# Tuning an antibody against OsmC

An arginine marks one edge of this site on the osmotically inducible protein OsmC, placing a positive charge beside a largely helical surface. Farther along lie a hydrophobic patch and a pair of aspartates. The binder is an antibody Fv whose light chain faces the arginine and whose heavy chain covers most of the rest.

Target sequence: MATRYRTSALNDDGGTGVSRVPDGLEVAVSNPLQPGHDTRASNPEQLLALAWATCLNATAQAIVSGAHRTAVRVEVALRDAEGREGYEFVVTAFVSGEGLDESDASSLAVAAHARCPISRLLQASPLAEVRGEAWSAI

Starting design: VH: QITLKESGPTLVKPTQTLTLTCTVSGFSLTHYNVHWIRQPPGKALEWLGVIRRRDDKDYNAAFMSRLTITKDNSKNQVVLTMNNMDPVDTATYYCARSEAWLEWFDYWGQGTLVTVSS VL: DIQMTQSPSSLSASVGDRVTITCKASQDIDRFIAWYQQKPGKAPKLLIYDASNRYTGVPDRFSGSGYGTDFTFTISSLQPEDIATYFCQQTFELPLTFGQGTKLEIK

In silico complex, binder last:
């Protein structure tokens, strides 16, 4: 089993500071729960949403093979964890395609979620869900 | 209400051509795929083929030399034609739908038993 | 073609029992398996897709699990209305193929 691509990321500042890829992307981060946080900086919620939106949409585009433009948006909510101390994320991805009604988009969402590498990491969690939605000028 | 219903002859003689019609209601053949599946008595289900929402087709290689699936979107009908019937083709024949890009069947017809004997 | 080997071929159980049925695929099919219920003289009904997802309206007592080649279907607490034949179907590649079925009876 051969590795096709390998990367890494580092954060040594915590929720406020910088997260980075060595010799690559640098992202300012700020803890959204802190008073006065930098609203232009990112956070784990946004980074997760971006990662999943990118991965799931690439998978959807591969499935439709050029027949439709596709889009994915991801909502991430932070809430108190059930039954334990700390927090948890609730994440929902919404898949759409140009020329697809919500029903068709829902079947694409199911097909994409089954194949997407990030979705496979999330598949055991009741906190992650994928749906279809109507196409709009996103 | 989503329905599929198979209709056609229940008795066919060997070498004859079987024609079955699946009439659908509650959904559009331009948005869903329709499959034909049969079940010989006491045996597992066998997938025969599919006609998809965009009119592209796939057939099980074991049957493709004598099998044709067509549809008429405006009449809500999918038609199975199977040439050169043999007693081993005796089975209950079902039509079933799947959503685009999915390969499981969320709605099935009730099935029709076709007996092939002289 | 991918063969789906289902076991047991028949099963008797009491109301309230936990029932387990297995399917083994002849090659790796990832999660791409569906499970159906078929009552005598009736069309099959979809219960589970993609190994573990319940179809809309399916009661919580029905569940599925597995990955790769070995898959399990479970009824957590058998009800009288669950008398049926159950079968699996691989959804990984054409031709689509099915298990032989498991006839479930109430003692």
């Amino acid at each position: 089993m051969a590795t096709r691509y390998r990367t890494s990321a580092l954060n040594d500042d915590g929720g406020t500071g910088v997260s980075r890829v060595p010799d690559g992307l640098e992202v300012a981060v700020s803890n959204p729960l802190q008073p006065g946080h930098d609203t232009r900086a990112s956070n784990p919620e946004q980074l997760l949403a971006l990662a999943w939106a990118t991965c799931l949409n690439a998978t959807a585009q591969a499935i439709v093979s050029g027949a439709h433009r596709t889009a994915v948006r991801v909502e991430v909510a932070l809430r108190d964890a059930e039954g334990r101390e700390g927090y948890e994320f609730v994440v929902t991805a919404f898949v759409s395609g140009e020329g697809l009604d919500e029903s068709d988009a829902s079947s694409l969402a199911v097909a994409a979620h089954a194949r997407c590498p990030i979705s496979r990491l999330l598949q055991a969690s009741p906190l992650a869900e994928v749906r279809g939605e109507a196409w709009s000028a996103i | 209400q989503i329905t599929l219903k198979e209709s056609g002859p229940t008795l066919v003689k060997p070498t004859q051509t079987l024609t079955l019609t699946c009439t659908v209601s509650g959904f559009s053949l331009t948005h869903y795929n329709v499959h034909w599946i049969r079940q010989p008595p006491g045996k597992a289900l066998e997938w025969l083929g599919v006609i998809r929402r965009r009119d592209d087709k796939d057939y099980n290689a074991a049957f493709m030399s004598r099998l044709t699936i067509t549809k008429d979107n405006s009449k809500n009908q999918v038609v199975l034609t199977m040439n050169n019937m043999d007693p081993v083709d005796t089975a209950t024949y079902y039509c079933a739908r799947s959503e685009a890009w999915l390969e499981w069947f969320d709605y099935w017809g009730q099935g029709t038993l076709v007996t092939v004997s002289s | 073609d991918i063969q789906m080997t289902q076991s047991p071929s028949s099963l008797s159980a009491s109301v309230g029992d936990r029932v387990t049925i297995t399917c083994k695929a002849s090659q790796d099919i990832d999660r791409f398996i569906a499970w159906y219920q078929q009552k005598p003289g009736k069309a099959p009904k979809l219960l589970i897709y993609d190994a573990s997802n319940r179809y809309t309206g399916v009661p919580d007592r029905f569940s599925g699990s597995g990955y790769g080649t070995d898959f399990t279907f479970t009824i957590s607490s058998l009800q009288p209305e669950d008398i049926a034949t159950y079968f699996c179907q691989q959804t990984f590649e054409l031709p689509l193929t099915f298990g032989q079925g498991t006839k479930l009876e109430i003692k």

Every structure here, and every gain, loss or lack of change in binding, is a computational estimate rather than a measurement. Numbering runs sequentially along each chain, not by an antibody scheme. Each mutant is built on the running best and compared with it.

Mutant 1. What does heavy-chain W101F do? This CDR-H3 tryptophan rests on the target's hydrophobic patch of I63, V64, L100 and L108. Result: Predicted binding is improved, and the substitution is kept. Phenylalanine retains those contacts and adds target S107, while heavy-chain H31 and R53 gain hydrogen bonds to target D104 and H68, respectively. The smaller ring may let the neighboring loops settle closer.

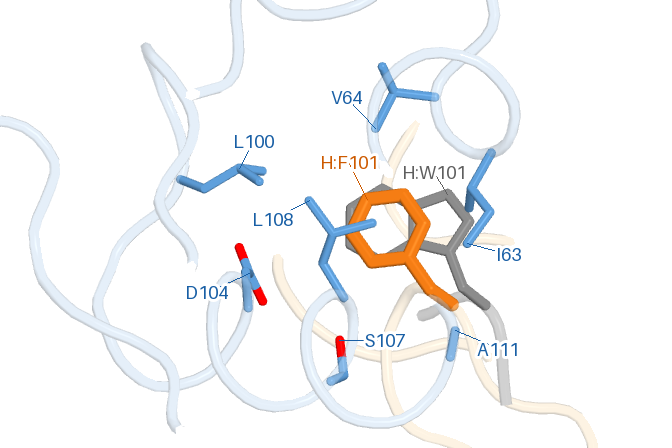
Heavy-chain W101F, with the old side chain in gray, the new one in orange, and target residues including I63, V64, L100 and L108 in blue. Throughout, dashed lines are the polar contacts of just the one model drawn; only those that persist from model to model count as bonds in the text.

Mutant 2. How does heavy-chain Y32K fare? The tyrosine, in CDR-H1, hydrogen-bonds to target S103. Result: Predicted binding is essentially unchanged, so tyrosine stays. Lysine keeps the hydrogen bond and adds a salt bridge to target D104, but heavy-chain W104 loses touch with target V110. The gain and loss may offset each other.

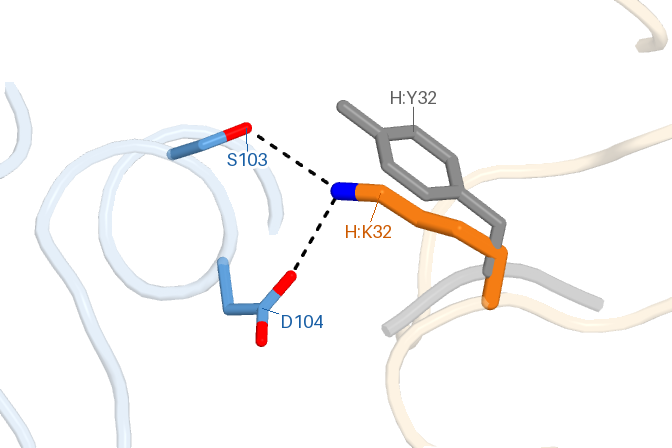
Heavy-chain Y32K beside target S103 and D104.

Mutant 3. What happens with heavy-chain Y32G + light-chain R31Q? The tyrosine bonds to target S103. The CDR-L1 arginine hydrogen-bonds to target Q123 and lies against the similarly charged target R120. Result: The pair is predicted to stabilize the complex, and both substitutions carry forward. Glycine makes no lasting contact, while glutamine hydrogen-bonds to the backbone of target A114. Heavy-chain H31 now rests on target D101, and the heavy-chain F101 contact with target S107 gains a backbone hydrogen bond. Relief of charge repulsion and extra room in CDR-H1 are both plausible causes, which this mutant cannot separate.

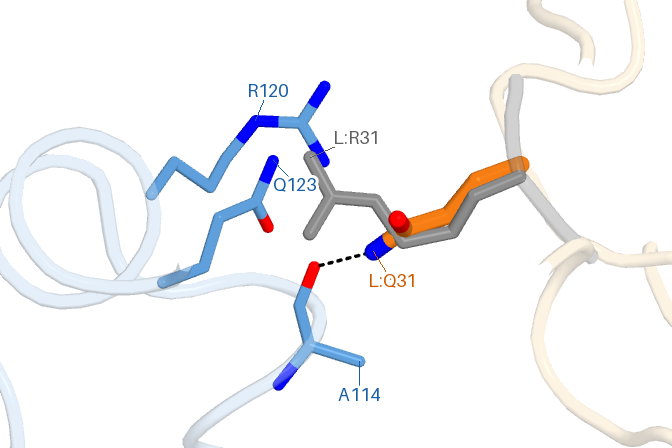
Light-chain R31Q with target A114, R120 and Q123.

Mutant 4. What is the effect of heavy-chain G32K? The glycine has no consistent partner on the target. Result: Predicted binding is weaker, and glycine remains. Lysine restores the hydrogen bond to target S103, but heavy-chain H31 and W104 lose their packing on target D101 and V110, and the backbone bond to target S107 disappears. Heavy-chain E99 also comes near the similarly charged target D104. A long side chain here seems to disturb more than its hydrogen bond repays.

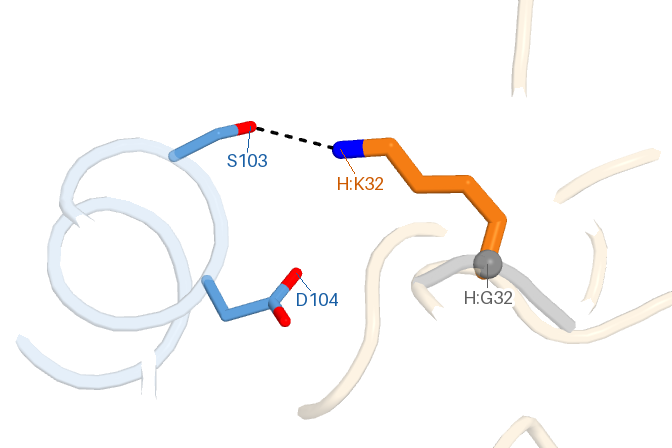
Heavy-chain G32K next to target S103 and D104.

Mutant 5. What follows from light-chain Q31S? The glutamine reaches the backbone of target A114 with a hydrogen bond. Result: The mutant roughly matches the running best in silico and is not adopted. Serine makes no steady contact, so the glutamine's bond appears dispensable. Any benefit at this position probably comes from removing the arginine beside target R120.

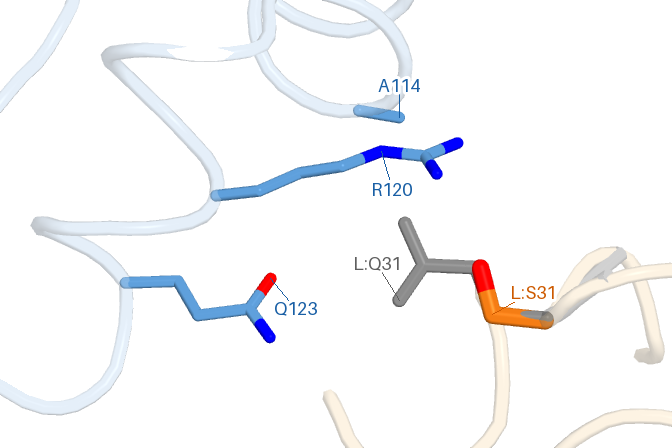
Light-chain Q31S near target A114, R120 and Q123.

Mutant 6. How does the complex respond to heavy-chain W104Y + light-chain F32Y? The CDR-H3 tryptophan sits against target V110, and the CDR-L1 phenylalanine against target A114 and R115. Result: Predicted binding is sharply reduced, and neither substitution is kept. The antibody cannot be placed reliably, so there are no contacts to interpret. Burying a tyrosine hydroxyl without a partner could be costly at either position, but that is conjecture.

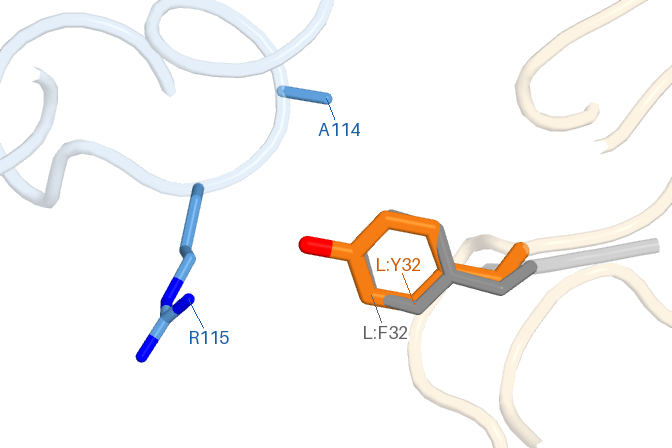
Light-chain F32Y with target A114 and R115.

Mutant 7. What about heavy-chain A100T + light-chain D30E? The CDR-H3 alanine touches target D104, and the CDR-L1 aspartate forms a salt bridge with target R120. Result: This pair underperforms in silico and is set aside. Threonine hydrogen-bonds to D104 and glutamate preserves the salt bridge, but heavy-chain H31 no longer packs against D104. The branched threonine may crowd its neighbor, or the longer glutamate may cost more to hold in place.

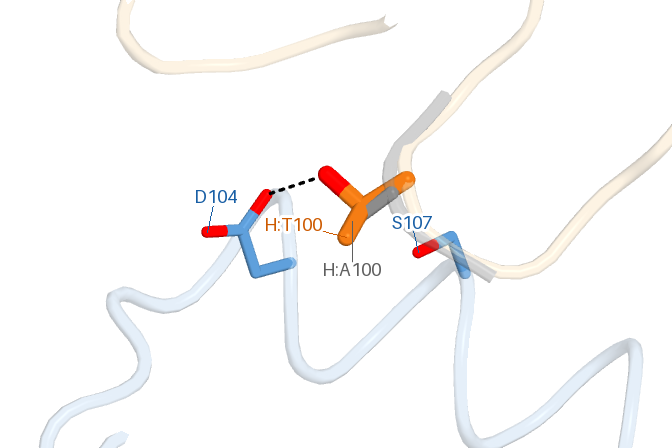
Heavy-chain A100T beside target D104 and S107.

Mutant 8. What comes of heavy-chain F101M + light-chain Y49W? The phenylalanine covers the hydrophobic patch and has a backbone hydrogen bond with target S107, while the framework tyrosine only grazes target V110. Result: The combination is predicted to destabilize the complex severely and is dropped. No dependable pose emerges. Flexible methionine may be a poor stand-in for a rigid ring, although the bulkier tryptophan could also be responsible.

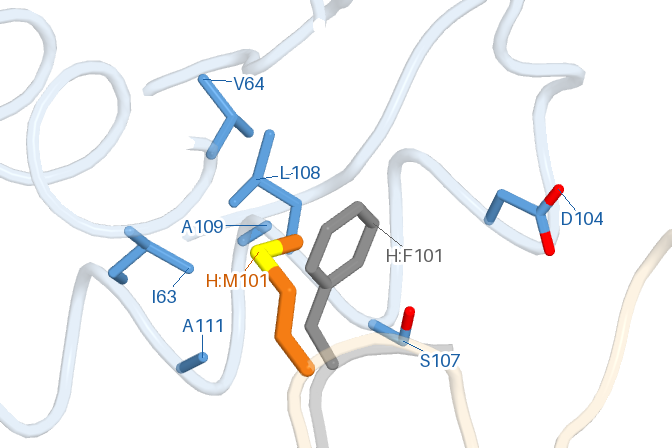
Heavy-chain F101M, overlaid on the earlier design's pose, with target residues including I63, V64, S107 and L108.

Mutant 9. How does heavy-chain A100I compare? The alanine that touches target D104 is now changed alone. Result: Predicted binding is reduced, so alanine stays. Isoleucine still touches D104, and heavy-chain R53 gains a salt bridge to it. However, heavy-chain H31 loses its packing on target D101, and heavy-chain F101 its backbone bond with target S107. Together with the threonine mutant, this suggests little room for a branched side chain.

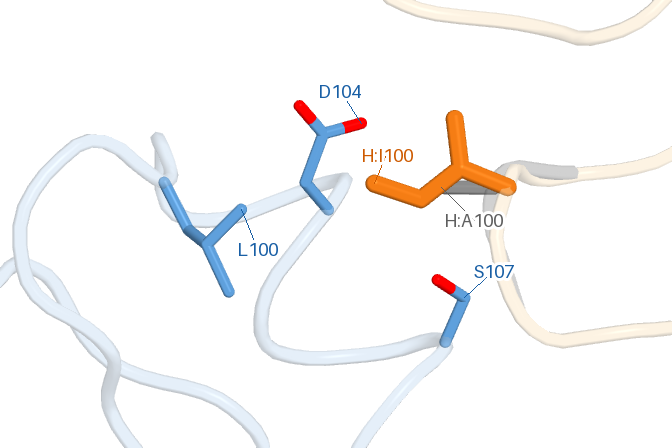
Heavy-chain A100I among target L100, D104 and S107.

Mutant 10. What does heavy-chain H31E change? This CDR-H1 histidine lies against target D101 and D104 and hydrogen-bonds to D101. Result: Predicted binding is weaker, and histidine is retained. Glutamate puts a negative charge close to D101. That repulsion, along with the lost histidine contacts, probably outweighs a new salt bridge from heavy-chain R53 to target D104.

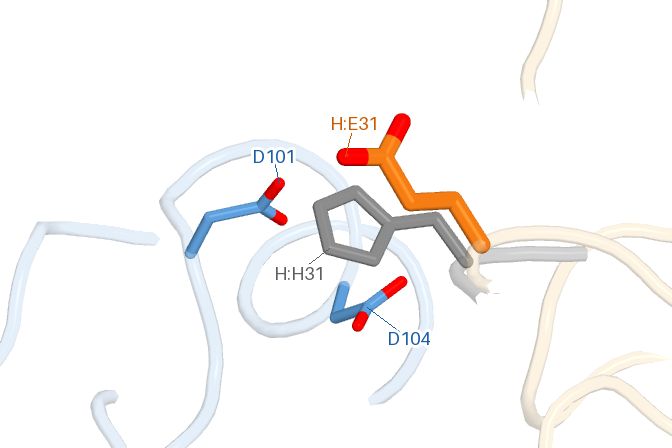
Heavy-chain H31E facing target D101 and D104.

Mutant 11. Where does heavy-chain R53Y lead? The CDR-H2 arginine hydrogen-bonds to H68 in a target loop. Result: The mutant outperforms in silico and becomes the running best. Tyrosine also bonds to H68, and heavy-chain R54 now meets target A67, though heavy-chain H31 gives up its hydrogen bond to target D101. A stiffer, neutral side chain may make the H68 contact at a lower cost in lost motion and displaced water.

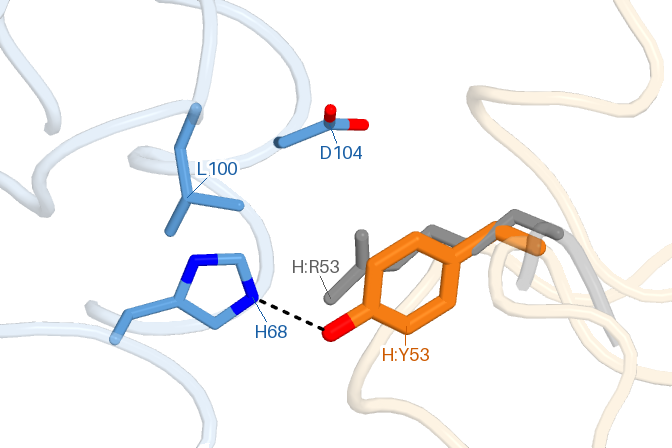
Heavy-chain R53Y with target H68, L100 and D104.

Mutant 12. What is the effect of heavy-chain R54D + light-chain F92E? The CDR-H2 arginine leans on target A67, whereas the CDR-L3 phenylalanine has no regular target contact. Result: The pair is predicted to destabilize the complex and is not carried forward. Neither acidic residue engages the target, although light-chain Y67 gains a hydrogen bond to target R120. Losing the A67 contact may matter, but an indirect effect from CDR-L3 is also possible.

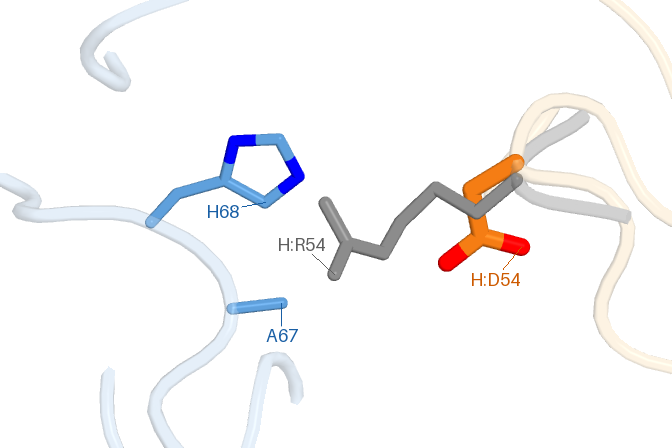
Heavy-chain R54D near target A67 and H68.

Mutant 13. How does the charge reversal light-chain D50K play out? The CDR-L2 aspartate only brushes target V110 and A114. Result: Predicted binding is far weaker, and aspartate stays. Lysine brushes the same residues. Light-chain Q31 loses its bond to target A114, and light-chain Y67 gains one to target R120. These shifts hardly explain so large a drop, since the Q31 bond seems dispensable. Longer-range repulsion from target R115 and R120 is one possibility.

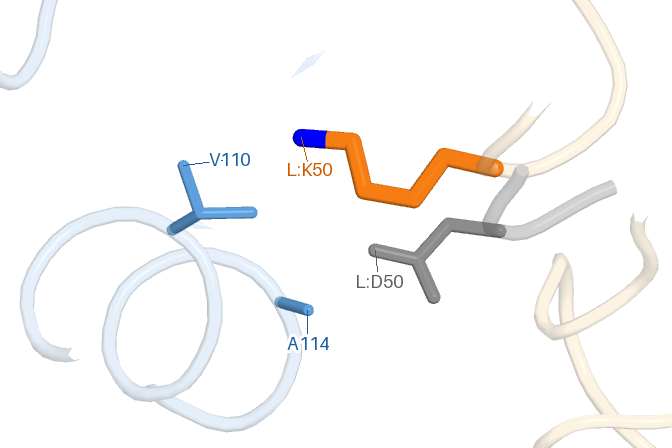
Light-chain D50K beside target V110 and A114.

Mutant 14. What happens with heavy-chain F101T + light-chain D30Y? The phenylalanine spans the hydrophobic patch and target S107, and the aspartate pairs with target R120. Result: Predicted binding is greatly reduced, and the running best stands. The pose is too uncertain to give contacts. Threonine is probably too small to cover the patch and tyrosine cannot keep the salt bridge, but their shares of the loss are unknown.

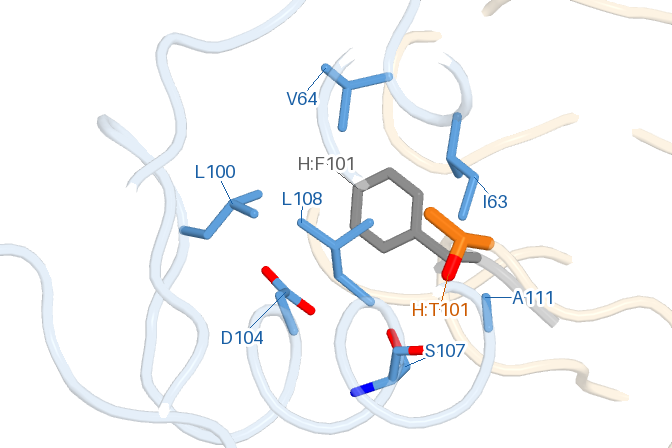
Heavy-chain F101T, overlaid on the earlier design's pose, with target residues including I63, V64, L100 and L108.

Mutant 15. What does light-chain F32Y + Y49W do? The phenylalanine contacts target A114 and R115, and the framework tyrosine just reaches target V110. Result: The mutant underperforms by a wide margin in silico and is discarded. The new tyrosine keeps A114 but loses R115, while the new tryptophan settles on V110 and heavy-chain W104 loses that contact. The two tryptophans may compete for one surface. Either substitution could be at fault, so the heavy-chain changes in mutants 6 and 8 cannot be assumed to cause those losses.

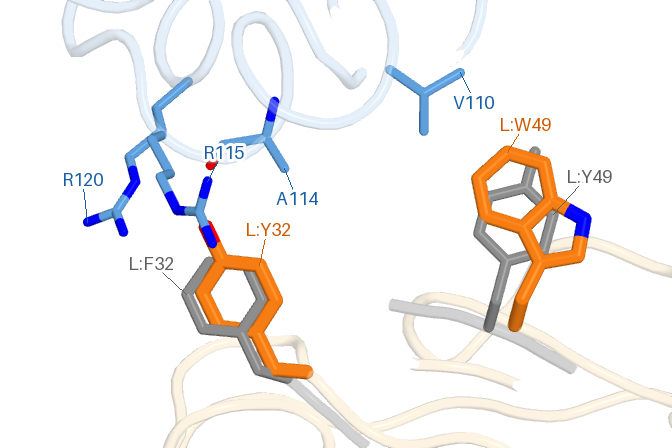
Light-chain F32Y + Y49W with target V110, A114, R115 and R120.

Mutant 16. How does light-chain Y55A fare? This CDR-L2 tyrosine makes no persistent contact with the target. Result: Predicted binding is about the same, and tyrosine is kept. Alanine makes no contact either, which suggests that the position lies outside the working interface.

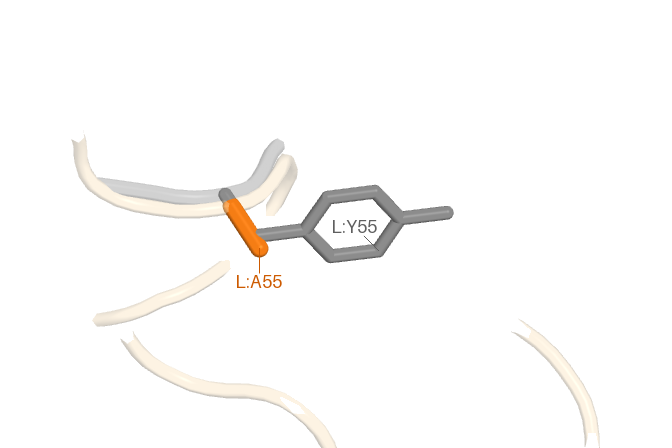
Light-chain Y55A, with no target residue close enough to draw.

The best design overall is mutant 11, which carries heavy-chain Y32G + R53Y + W101F and light-chain R31Q. Its predicted binding is far stronger than that of the start, and its interface is modelled with confidence.

Final design: VH: QITLKESGPTLVKPTQTLTLTCTVSGFSLTHGNVHWIRQPPGKALEWLGVIRYRDDKDYNAAFMSRLTITKDNSKNQVVLTMNNMDPVDTATYYCARSEAFLEWFDYWGQGTLVTVSS VL: DIQMTQSPSSLSASVGDRVTITCKASQDIDQFIAWYQQKPGKAPKLLIYDASNRYTGVPDRFSGSGYGTDFTFTISSLQPEDIATYFCQQTFELPLTFGQGTKLEIK

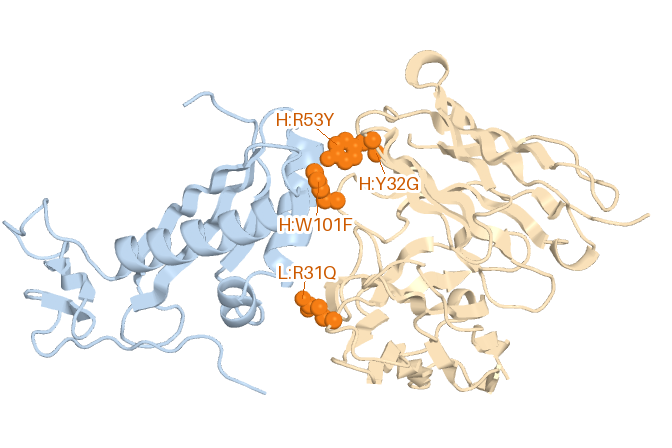
The whole final complex, with the target in pale blue, the binder in pale orange and the side chains that differ from the start as orange spheres.

For this target, the predictions favor a hydrophobic center supplied by CDR-H3. At heavy-chain 101, phenylalanine is preferred to tryptophan on target I63, V64, L100 and L108. Heavy-chain E99, L102 and W104 extend the packing along the target helix, across S107, V110 and A111. Around that center, the favored heavy-chain residues are small ones at 32 and 100, histidine at 31 against target D101 and D104, and tyrosine at 53 to hydrogen-bond with target H68, with R54 resting on target A67.

On the light chain, the best-ranked designs keep D30 paired with target R120 and F32 against target A114 and R115, though neither is tested alone. They also keep aspartate at 50 and have a neutral polar residue at 31, where glutamine and serine serve about equally.

The predictions argue against lysine at light-chain 50, glutamate at heavy-chain 31, branched side chains at heavy-chain 100, and light-chain F32Y + Y49W. They also caution against counting an added hydrogen bond or salt bridge as a gain when neighboring contacts are lost along the way.